# Tuning a nanobody against a polyketide cyclase

The starting design is a nanobody resting on a largely hydrophobic patch of its target, a polyketide cyclase from Eubacteriales.

Target sequence: MKKFEAQVSLMTGKSDKEIWDIWTDIANWTKWDDSTKVEIDGAFQVGSTIRCHTEGDDEPRCMTIVSVKENEEFTDQTVLPFGKITTSHIIKSFEGNIQVTHKIVAEMNDDMAAMFGTEIFPHIQSGIFEALNRLINL

Starting nanobody: QVQLVESGGGLVQAGGSLRLSCAASGSTGIFKIMGWYRQAPGKQRDFLAVILSSGSTAYADSVKGRFTISRDNAKNTAYLQMNSLKVEDTAVYYCAAALRLSDLISYWGQGTQVTVSS

Predicted starting complex, target first:
Amino acid sequence: MKKFEAQVSLMTGKSDKEIWDIWTDIANWTKWDDSTKVEIDGAFQVGSTIRCHTEGDDEPRCMTIVSVKENEEFTDQTVLPFGKITTSHIIKSFEGNIQVTHKIVAEMNDDMAAMFGTEIFPHIQSGIFEALNRLINL
Amino acid sequence: QVQLVESGGGLVQAGGSLRLSCAASGSTGIFKIMGWYRQAPGKQRDFLAVILSSGSTAYADSVKGRFTISRDNAKNTAYLQMNSLKVEDTAVYYCAAALRLSDLISYWGQGTQVTVSS
């Protein structure tokens, strides 16, 4: 199993509550996430599934919430036949400023790792920066 | 709903060849990733080969030079050409696929048995 990690941390003038409200407002993820529609199968809580639809795709990307700490963090996870993707979303305070972090950890089968690293993971990396940048500028 | 159906398995003598097919149905889009795994009794499921819709491929070291993955995007079908088969290639062979590059593998087939006799 090979591990690929990427994270982006940006400072914002928004409060922790403002960031939390943006993250939990699932239907409006389309304002910062590269999706055409986003749904959740219940409350924003551990065990709920978030479904992200993208233009041209018949099936949504499905992520299960595995951790929630209100105004601090949430983590989702997708378990796949070739690997697992874990995405963490973290708020930290520094002397009156708020740092927002989006972190992704992809665990991949060893034999697929070289192709994943060259052909697939760079798209994931650019996506997390672009999404977070849009989010803090809402 | 998406289904992957493998075919082409069976009994073959060592040194022989088989061609496996994986037909995908229930999607209006092209799978960005299609691949093959196998599982022998009492073993973990092993990666064999993967092909992207772009045509890019990767192979496990154990099958390089003997196995070739290909695909027909119009038919939403992947193929595994297996040459120079050995008794240790005996396993259930599984097709796997994903609709997007970011999804890795979202779907598995039911599996098809390949048995190589000496």

Numbering runs sequentially along each chain, rather than by an antibody scheme. All structures and outcomes here come from computation, not from experiment.

In CDR1, Ile33 lies against target Ile120, while CDR2 residues Val50, Leu52 and Ala58 cover target Met115, with Leu52 also reaching target Glu119. In CDR3, Leu101 meets target His123, Leu104 meets target Leu80 and Ile85, and Ile105 meets target Phe82. Framework residues Tyr37, Phe47 and Trp108 touch target Phe82, Asp111 and Pro81, respectively.

Each mutant is built from the running best and compared with it. Residues belong to the nanobody unless marked as the target's.

## Mutant 1

Q: Would swapping the starting design for the Ser102→Asp mutant improve predicted binding?

A: Yes, a large improvement, making it the running best. In CDR3, serine only grazes target Ile124, whereas aspartate settles against target His123, plausibly a good polar partner for a carboxylate. The nanobody also shifts, bringing Val50 onto target Met112, Leu104 onto target Ile124 and Ser106 onto target Pro81, so the benefit may be spread out.

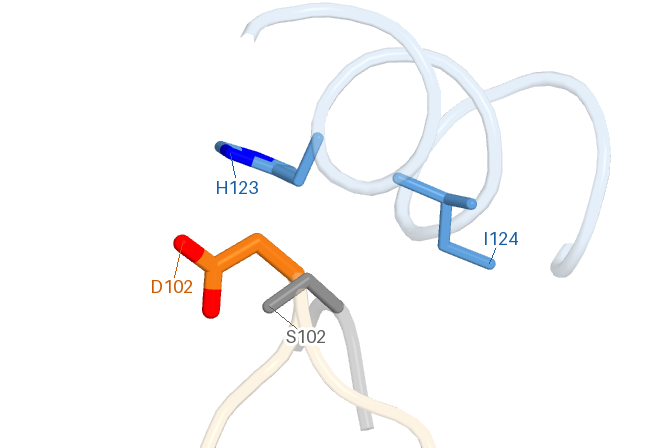
Ser102→Asp near target His123 and Ile124, with the old binder laid onto the new pose, the old side chain gray, the new one orange and target residues blue. Here and below, any dashes link polar atoms that lie close in one sampled model; the text follows the consensus of the predictions, so the two can differ.

## Mutant 2

Q: Is Ile105→Lys expected to hold the target more firmly than the running best does?

A: No, far less firmly. This CDR3 isoleucine rests on target Arg61; lysine instead lies along target Glu59 and hydrogen-bonds to its backbone. Val50 loses target Met112. The new bond apparently fails to repay the lost packing in this setting.

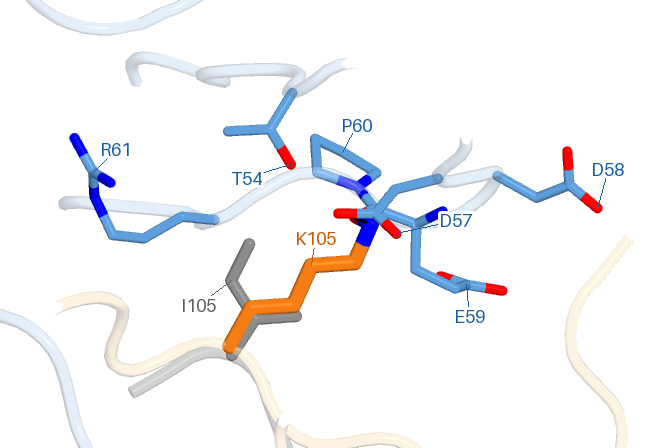
Ile105→Lys beside target Thr54 and the loop from Asp57 to Arg61.

## Mutant 3

Q: Can Asp102→Tyr be regarded as beneficial for predicted engagement of the target?

A: No, it is strongly detrimental. Aspartate sits against target His123, but the tyrosine mutant has no reliable placement on the target. The bulky ring may be awkward in this version of CDR3, though there are no contacts to confirm that.

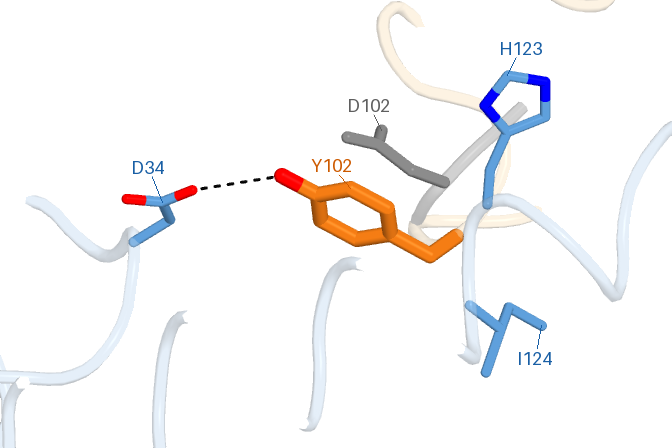
Asp102→Tyr with target Asp34, His123 and Ile124.

## Mutant 4

Q: Would adopting Asp103→Asn improve modelled binding?

A: Yes, an improvement, and it is carried forward. This CDR3 aspartate hardly reaches target Thr54 and Arg61, while asparagine hydrogen-bonds to target Asp57. A neutral amide that can donate hydrogen bonds probably suits this acidic loop better than another negative charge. Leu104 also trades target Ile85 for target Ile120.

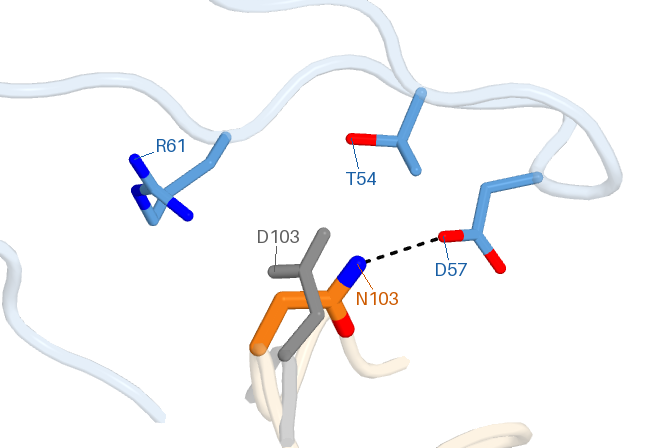
Asp103→Asn with target Thr54, Asp57 and Arg61.

## Mutant 5

Q: Does Asp102→Tyr/Tyr107→Ile give a firmer predicted hold?

A: No, about as firm, so the running best stays. Tyr102 gives up target His123 and only brushes target Asp34, Arg61 and Ile124. In CDR3, Ile107 retains contact with target Glu59 but lacks tyrosine's hydrogen bond to the target Asp58 backbone. Phe47 gains target Pro81 and Phe82, perhaps offsetting the losses. Tolerance for Tyr102 evidently depends on the surrounding sequence.

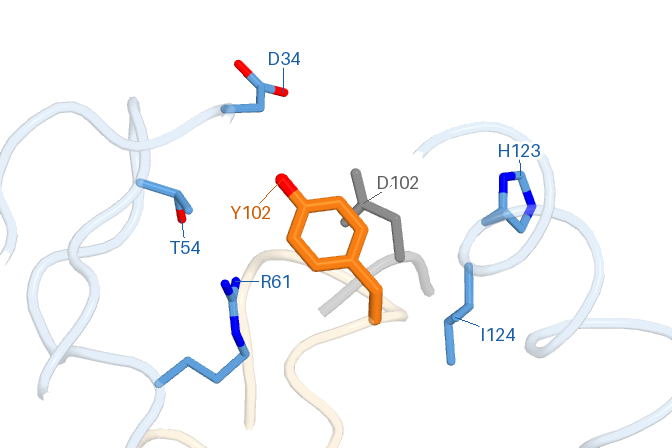
Asp102→Tyr with target Asp34, Thr54, Arg61, His123 and Ile124.

## Mutant 6

Q: Is Ser54→Arg/Leu104→Lys predicted to benefit engagement?

A: No, it is highly detrimental. In CDR2, Ser54 hydrogen-bonds to target Glu119, but arginine finds no lasting partner. Leu104 nestles among target Leu80, Phe116, Ile120 and Ile124, whereas lysine makes just a backbone hydrogen bond to target Val79. The nanobody shifts, and Leu101 leaves target His123. Charge probably suits that hydrophobic pocket poorly, though either mutation could be responsible.

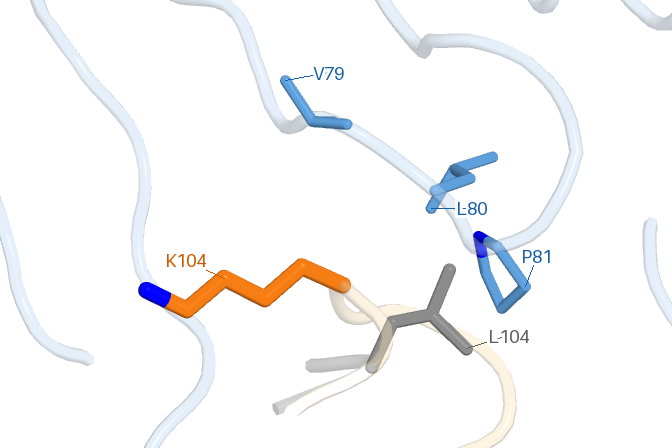
Leu104→Lys with target Val79, Leu80 and Pro81, the old binder laid onto the new pose.

## Mutant 7

Q: Would switching to Gly26→Arg/Ser106→Gly improve predicted binding?

A: Yes, an improvement, and both mutations stay. In CDR1, Gly26 grazes target Asp58, and arginine makes no stable contact. In CDR3, Ser106 touches target Pro81, while glycine forms backbone-to-backbone hydrogen bonds with target Asp58 and Glu59. Its flexibility may permit this pairing, but neither mutation is tested alone. Ile33 meanwhile loses its packing on target Phe82 and Ile120.

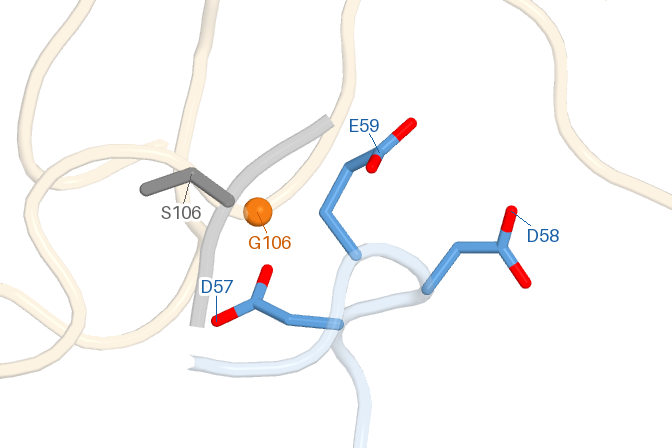
Ser106→Gly with target Asp57, Asp58 and Glu59, the old binder laid onto the new pose.

## Mutant 8

Q: On this running best, is Ile105→Lys expected to bind more firmly?

A: No, much less firmly. Isoleucine now rests on target Pro81; lysine moves to target Cys62 and finds no salt bridge. Phe47 loses target Phe82, and Leu99 loses target Gly56 and Asp57. The likely cost is giving up hydrophobic contact without pairing the new charge.

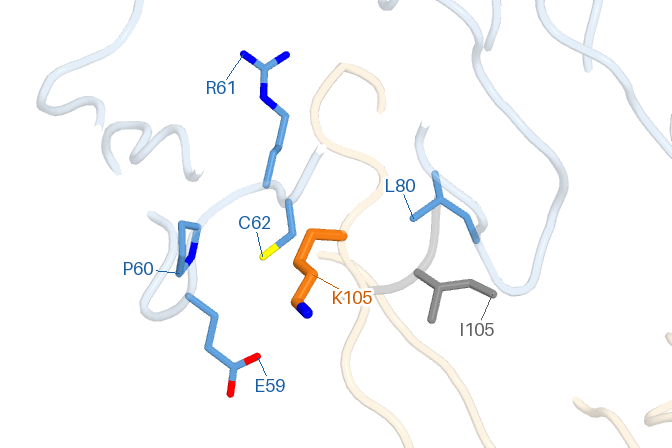
Ile105→Lys with target Glu59 to Cys62 and Leu80, the old binder laid onto the new pose.

## Mutant 9

Q: Can Ile33→Trp/Leu104→Asp be considered beneficial in the model?

A: No, it is detrimental. Ile33 scarcely touches target Ile120, and tryptophan reaches target Pro81 and Phe82, which Tyr37 loses as the nanobody shifts. Leu104 contacts target Phe82 and Ile120; aspartate lies by target Val79 and Leu80 instead, bonding to Val79 through the backbone. Arg100 gains a salt bridge with target Asp57, apparently too little compensation. Blame cannot be assigned to one mutation.

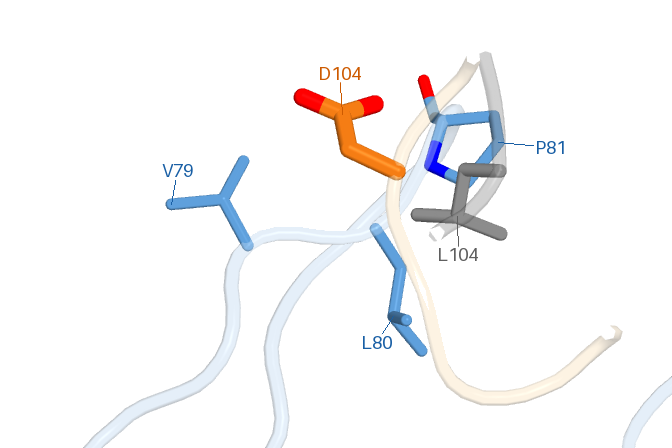
Leu104→Asp with target Val79, Leu80 and Pro81, the old binder laid onto the new pose.

## Mutant 10

Q: Would taking Ile33→Met/Ala98→Ser/Ile105→Lys/Gly106→Met improve computed binding?

A: Yes, an improvement, and all four carry forward. Met33 reaches target Phe82, while CDR3's Ser98, replacing an alanine that grazes target Asp57, has no persistent partner. Lys105 leaves target Pro81 to lie along target Asp57 and Glu59, forming a salt bridge with the latter. Met106 exchanges glycine's backbone bonds for contact with target Pro81 and Phe82.

Lysine may be acceptable here because its charge is paired and methionine covers the patch it vacates. Still, the credit belongs to the combination.

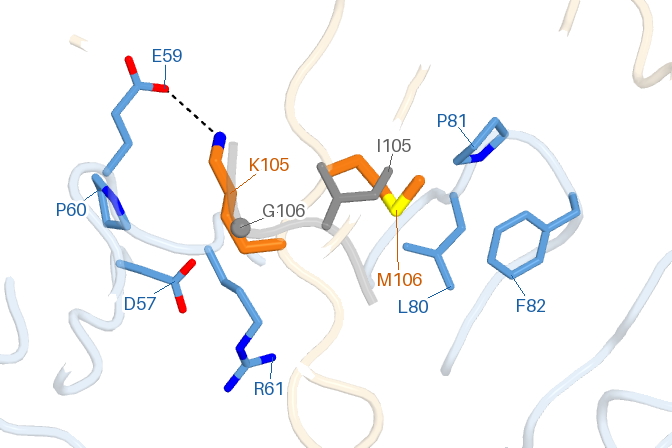
Ile105→Lys/Gly106→Met with target Asp57, Glu59 to Arg61, and Leu80 to Phe82.

## Mutant 11

Q: Does Leu52→Pro/Ser54→Arg/Tyr59→Asp/Leu101→Ile leave the target more firmly bound in the prediction?

A: No, far less firmly. No dependable bound structure emerges. The mutations alter Leu52's contact with target Met115 and Glu119, Ser54's hydrogen bond to that glutamate, CDR2 Tyr59's faint touch on target Asp111, and Leu101's contact with target His123. Proline might distort CDR2, but the cause is unresolved.

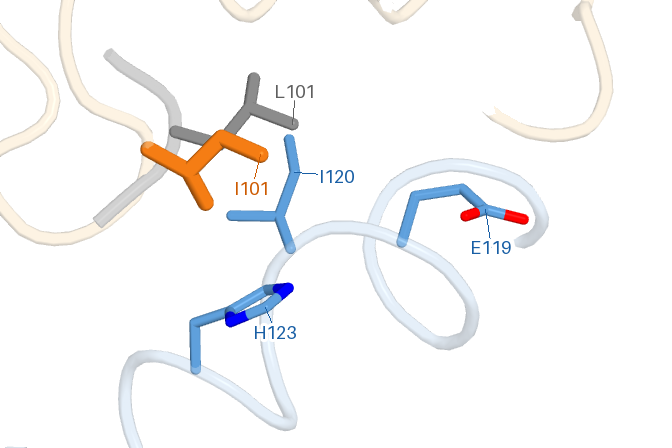
Leu101→Ile with target Glu119, Ile120 and His123.

## Mutant 12

Q: Is Leu99→Ile beneficial for modelled engagement?

A: No, it is inconsequential and is not kept. This CDR3 leucine skims target Gly56 and Asp57. Isoleucine sits closer against target Asp57, while Lys105 trades that residue for target Pro60. Contacts seem merely to be redistributed.

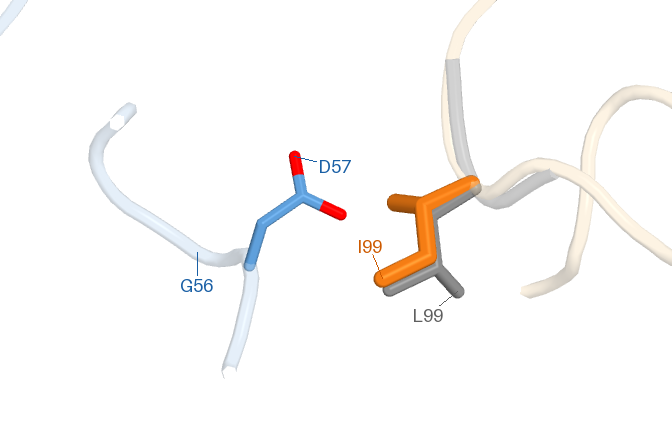
Leu99→Ile with target Gly56 and Asp57.

## Mutant 13

Q: Would moving to Leu52→Phe/Tyr59→Trp/Leu101→Ile/Tyr107→Arg improve predicted binding?

A: No, a large setback, with no trustworthy placement. Both leucines on the target's helical face are replaced, the peripheral Tyr59 grows, and Tyr107's hydrogen bonds to target Asp57 and the target Asp58 backbone are put at risk. Arginine might seem suited to those acids, but its own effect cannot be separated out.

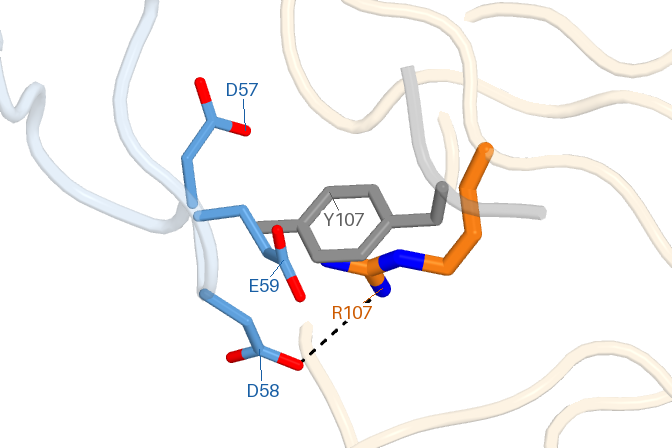
Tyr107→Arg with target Asp57, Asp58 and Glu59.

## Mutant 14

Q: Is Met33→Lys expected to give a firmer hold?

A: No, a far weaker one. Methionine lies against target Phe82, and with lysine the complex has no well-defined arrangement. The two side chains are similar in length, so placing a charge in hydrophobic surroundings is the probable penalty.

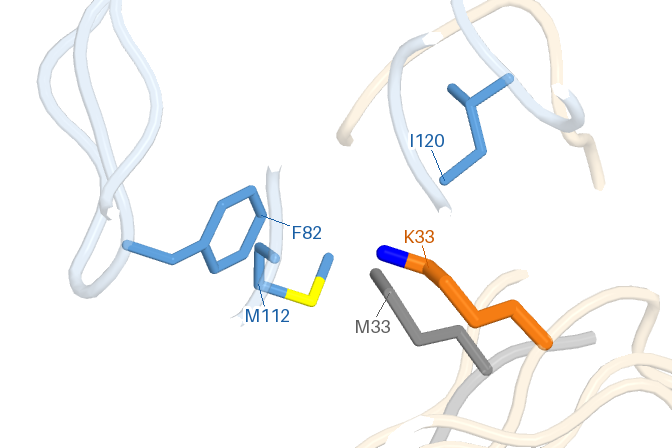
Met33→Lys with target Phe82, Met112 and Ile120.

## Mutant 15

Q: Can Asp102→Ser/Asn103→Glu/Lys105→Met/Tyr107→His be counted as a predicted benefit?

A: No, it is strongly detrimental. Ser102 still touches target His123. Glu103 replaces asparagine's hydrogen bonds to target Thr54 and Arg61 with a salt bridge to that arginine. Met105 moves to target Pro60 and Arg61, giving up the bridge to target Glu59. His107 touches that glutamate but lacks tyrosine's hydrogen bonds. Although Arg26 gains a bridge to target Asp58, dismantling the polar network probably costs more.

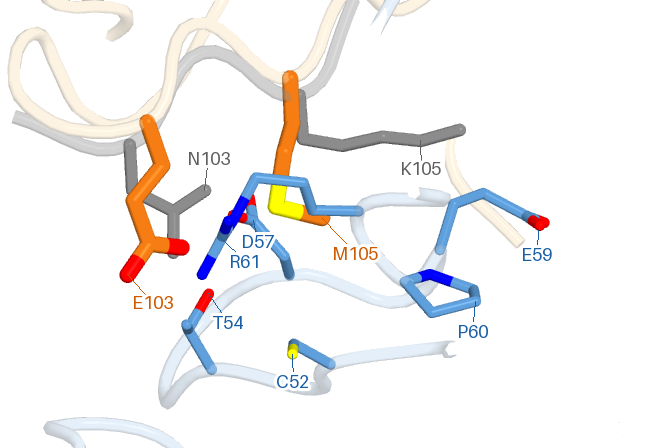
Asn103→Glu/Lys105→Met with target Cys52, Thr54, Asp57 and Glu59 to Arg61.

## Mutant 16

Q: Would exchanging the running best for Leu104→Ile improve computed binding?

A: No, it is a lateral change and is not adopted. Leucine contacts target Leu80, Phe82 and Ile124, while isoleucine keeps only Leu80. Tyr107 gains a hydrogen bond to target Asp58 as Asn103 loses one to target Thr54. Staying hydrophobic may matter more here than exact shape.

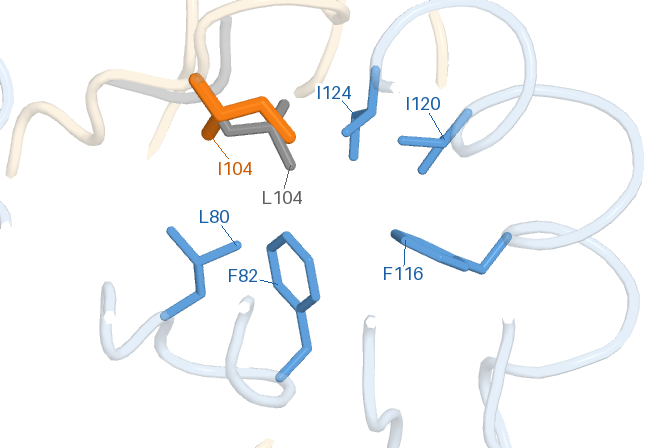
Leu104→Ile with target Leu80, Phe82, Phe116, Ile120 and Ile124.

## Mutant 17

Q: Is Ser54→Gln/Ala58→Val/Leu101→Trp/Asp102→Glu predicted to bind more firmly?

A: No, much less firmly. Gln54 preserves the hydrogen bond to target Glu119, Val58 stays on target Met115, and Trp101 adds target Ile120 to its contact with target His123. Glu102, however, leaves that histidine and approaches the like-charged target Asp34. Ser56 loses its bond to target Glu119, and Asn103 its bond to target Thr54. Repulsion and crowding may both contribute.

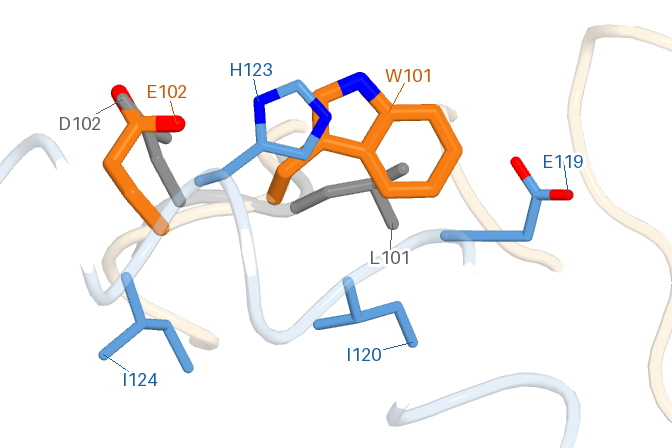
Leu101→Trp/Asp102→Glu with target Glu119, Ile120, His123 and Ile124.

## What the predictions favor

The overall best is mutant 10, predicted to bind far better than the start, with a confidently modelled interface. It carries Gly26→Arg/Ile33→Met/Ala98→Ser/Ser102→Asp/Asp103→Asn/Ile105→Lys/Ser106→Met.

Final nanobody: QVQLVESGGGLVQAGGSLRLSCAASRSTGIFKMMGWYRQAPGKQRDFLAVILSSGSTAYADSVKGRFTISRDNAKNTAYLQMNSLKVEDTAVYYCAASLRLDNLKMYWGQGTQVTVSS

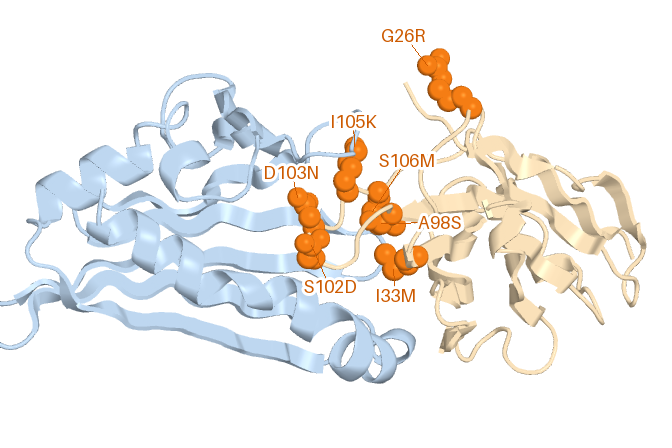
The whole final complex, with the target pale blue, the binder pale orange and side chains that differ from the start as orange spheres.

The predictions favor hydrophobic cover for the target's Leu80–Phe82 loop: Met33, Met106 and leucine or isoleucine at 104, supported by framework Tyr37 and Trp108. On the target's helical face, the best design puts Val50, Leu52 and Ala58 over Met115, Ser54 and Ser56 within hydrogen-bonding reach of Glu119, and Leu101 and Asp102 against His123. Of these, only Asp102's benefit is shown in isolation.

The target's acidic loop favors well-placed polar partners: Asn103 for target Thr54 and Arg61, Tyr107 for target Asp57 and Asp58, and Lys105 for target Glu59. That lysine is favored only in a combination that includes Met106, and fares badly alone.

The predictions argue against lysine at 33 and, less directly, against charge at 104, arginine at 54, or a longer acid at 102 that approaches target Asp34. They also discourage replacing several established contacts at once, even when a new salt bridge results.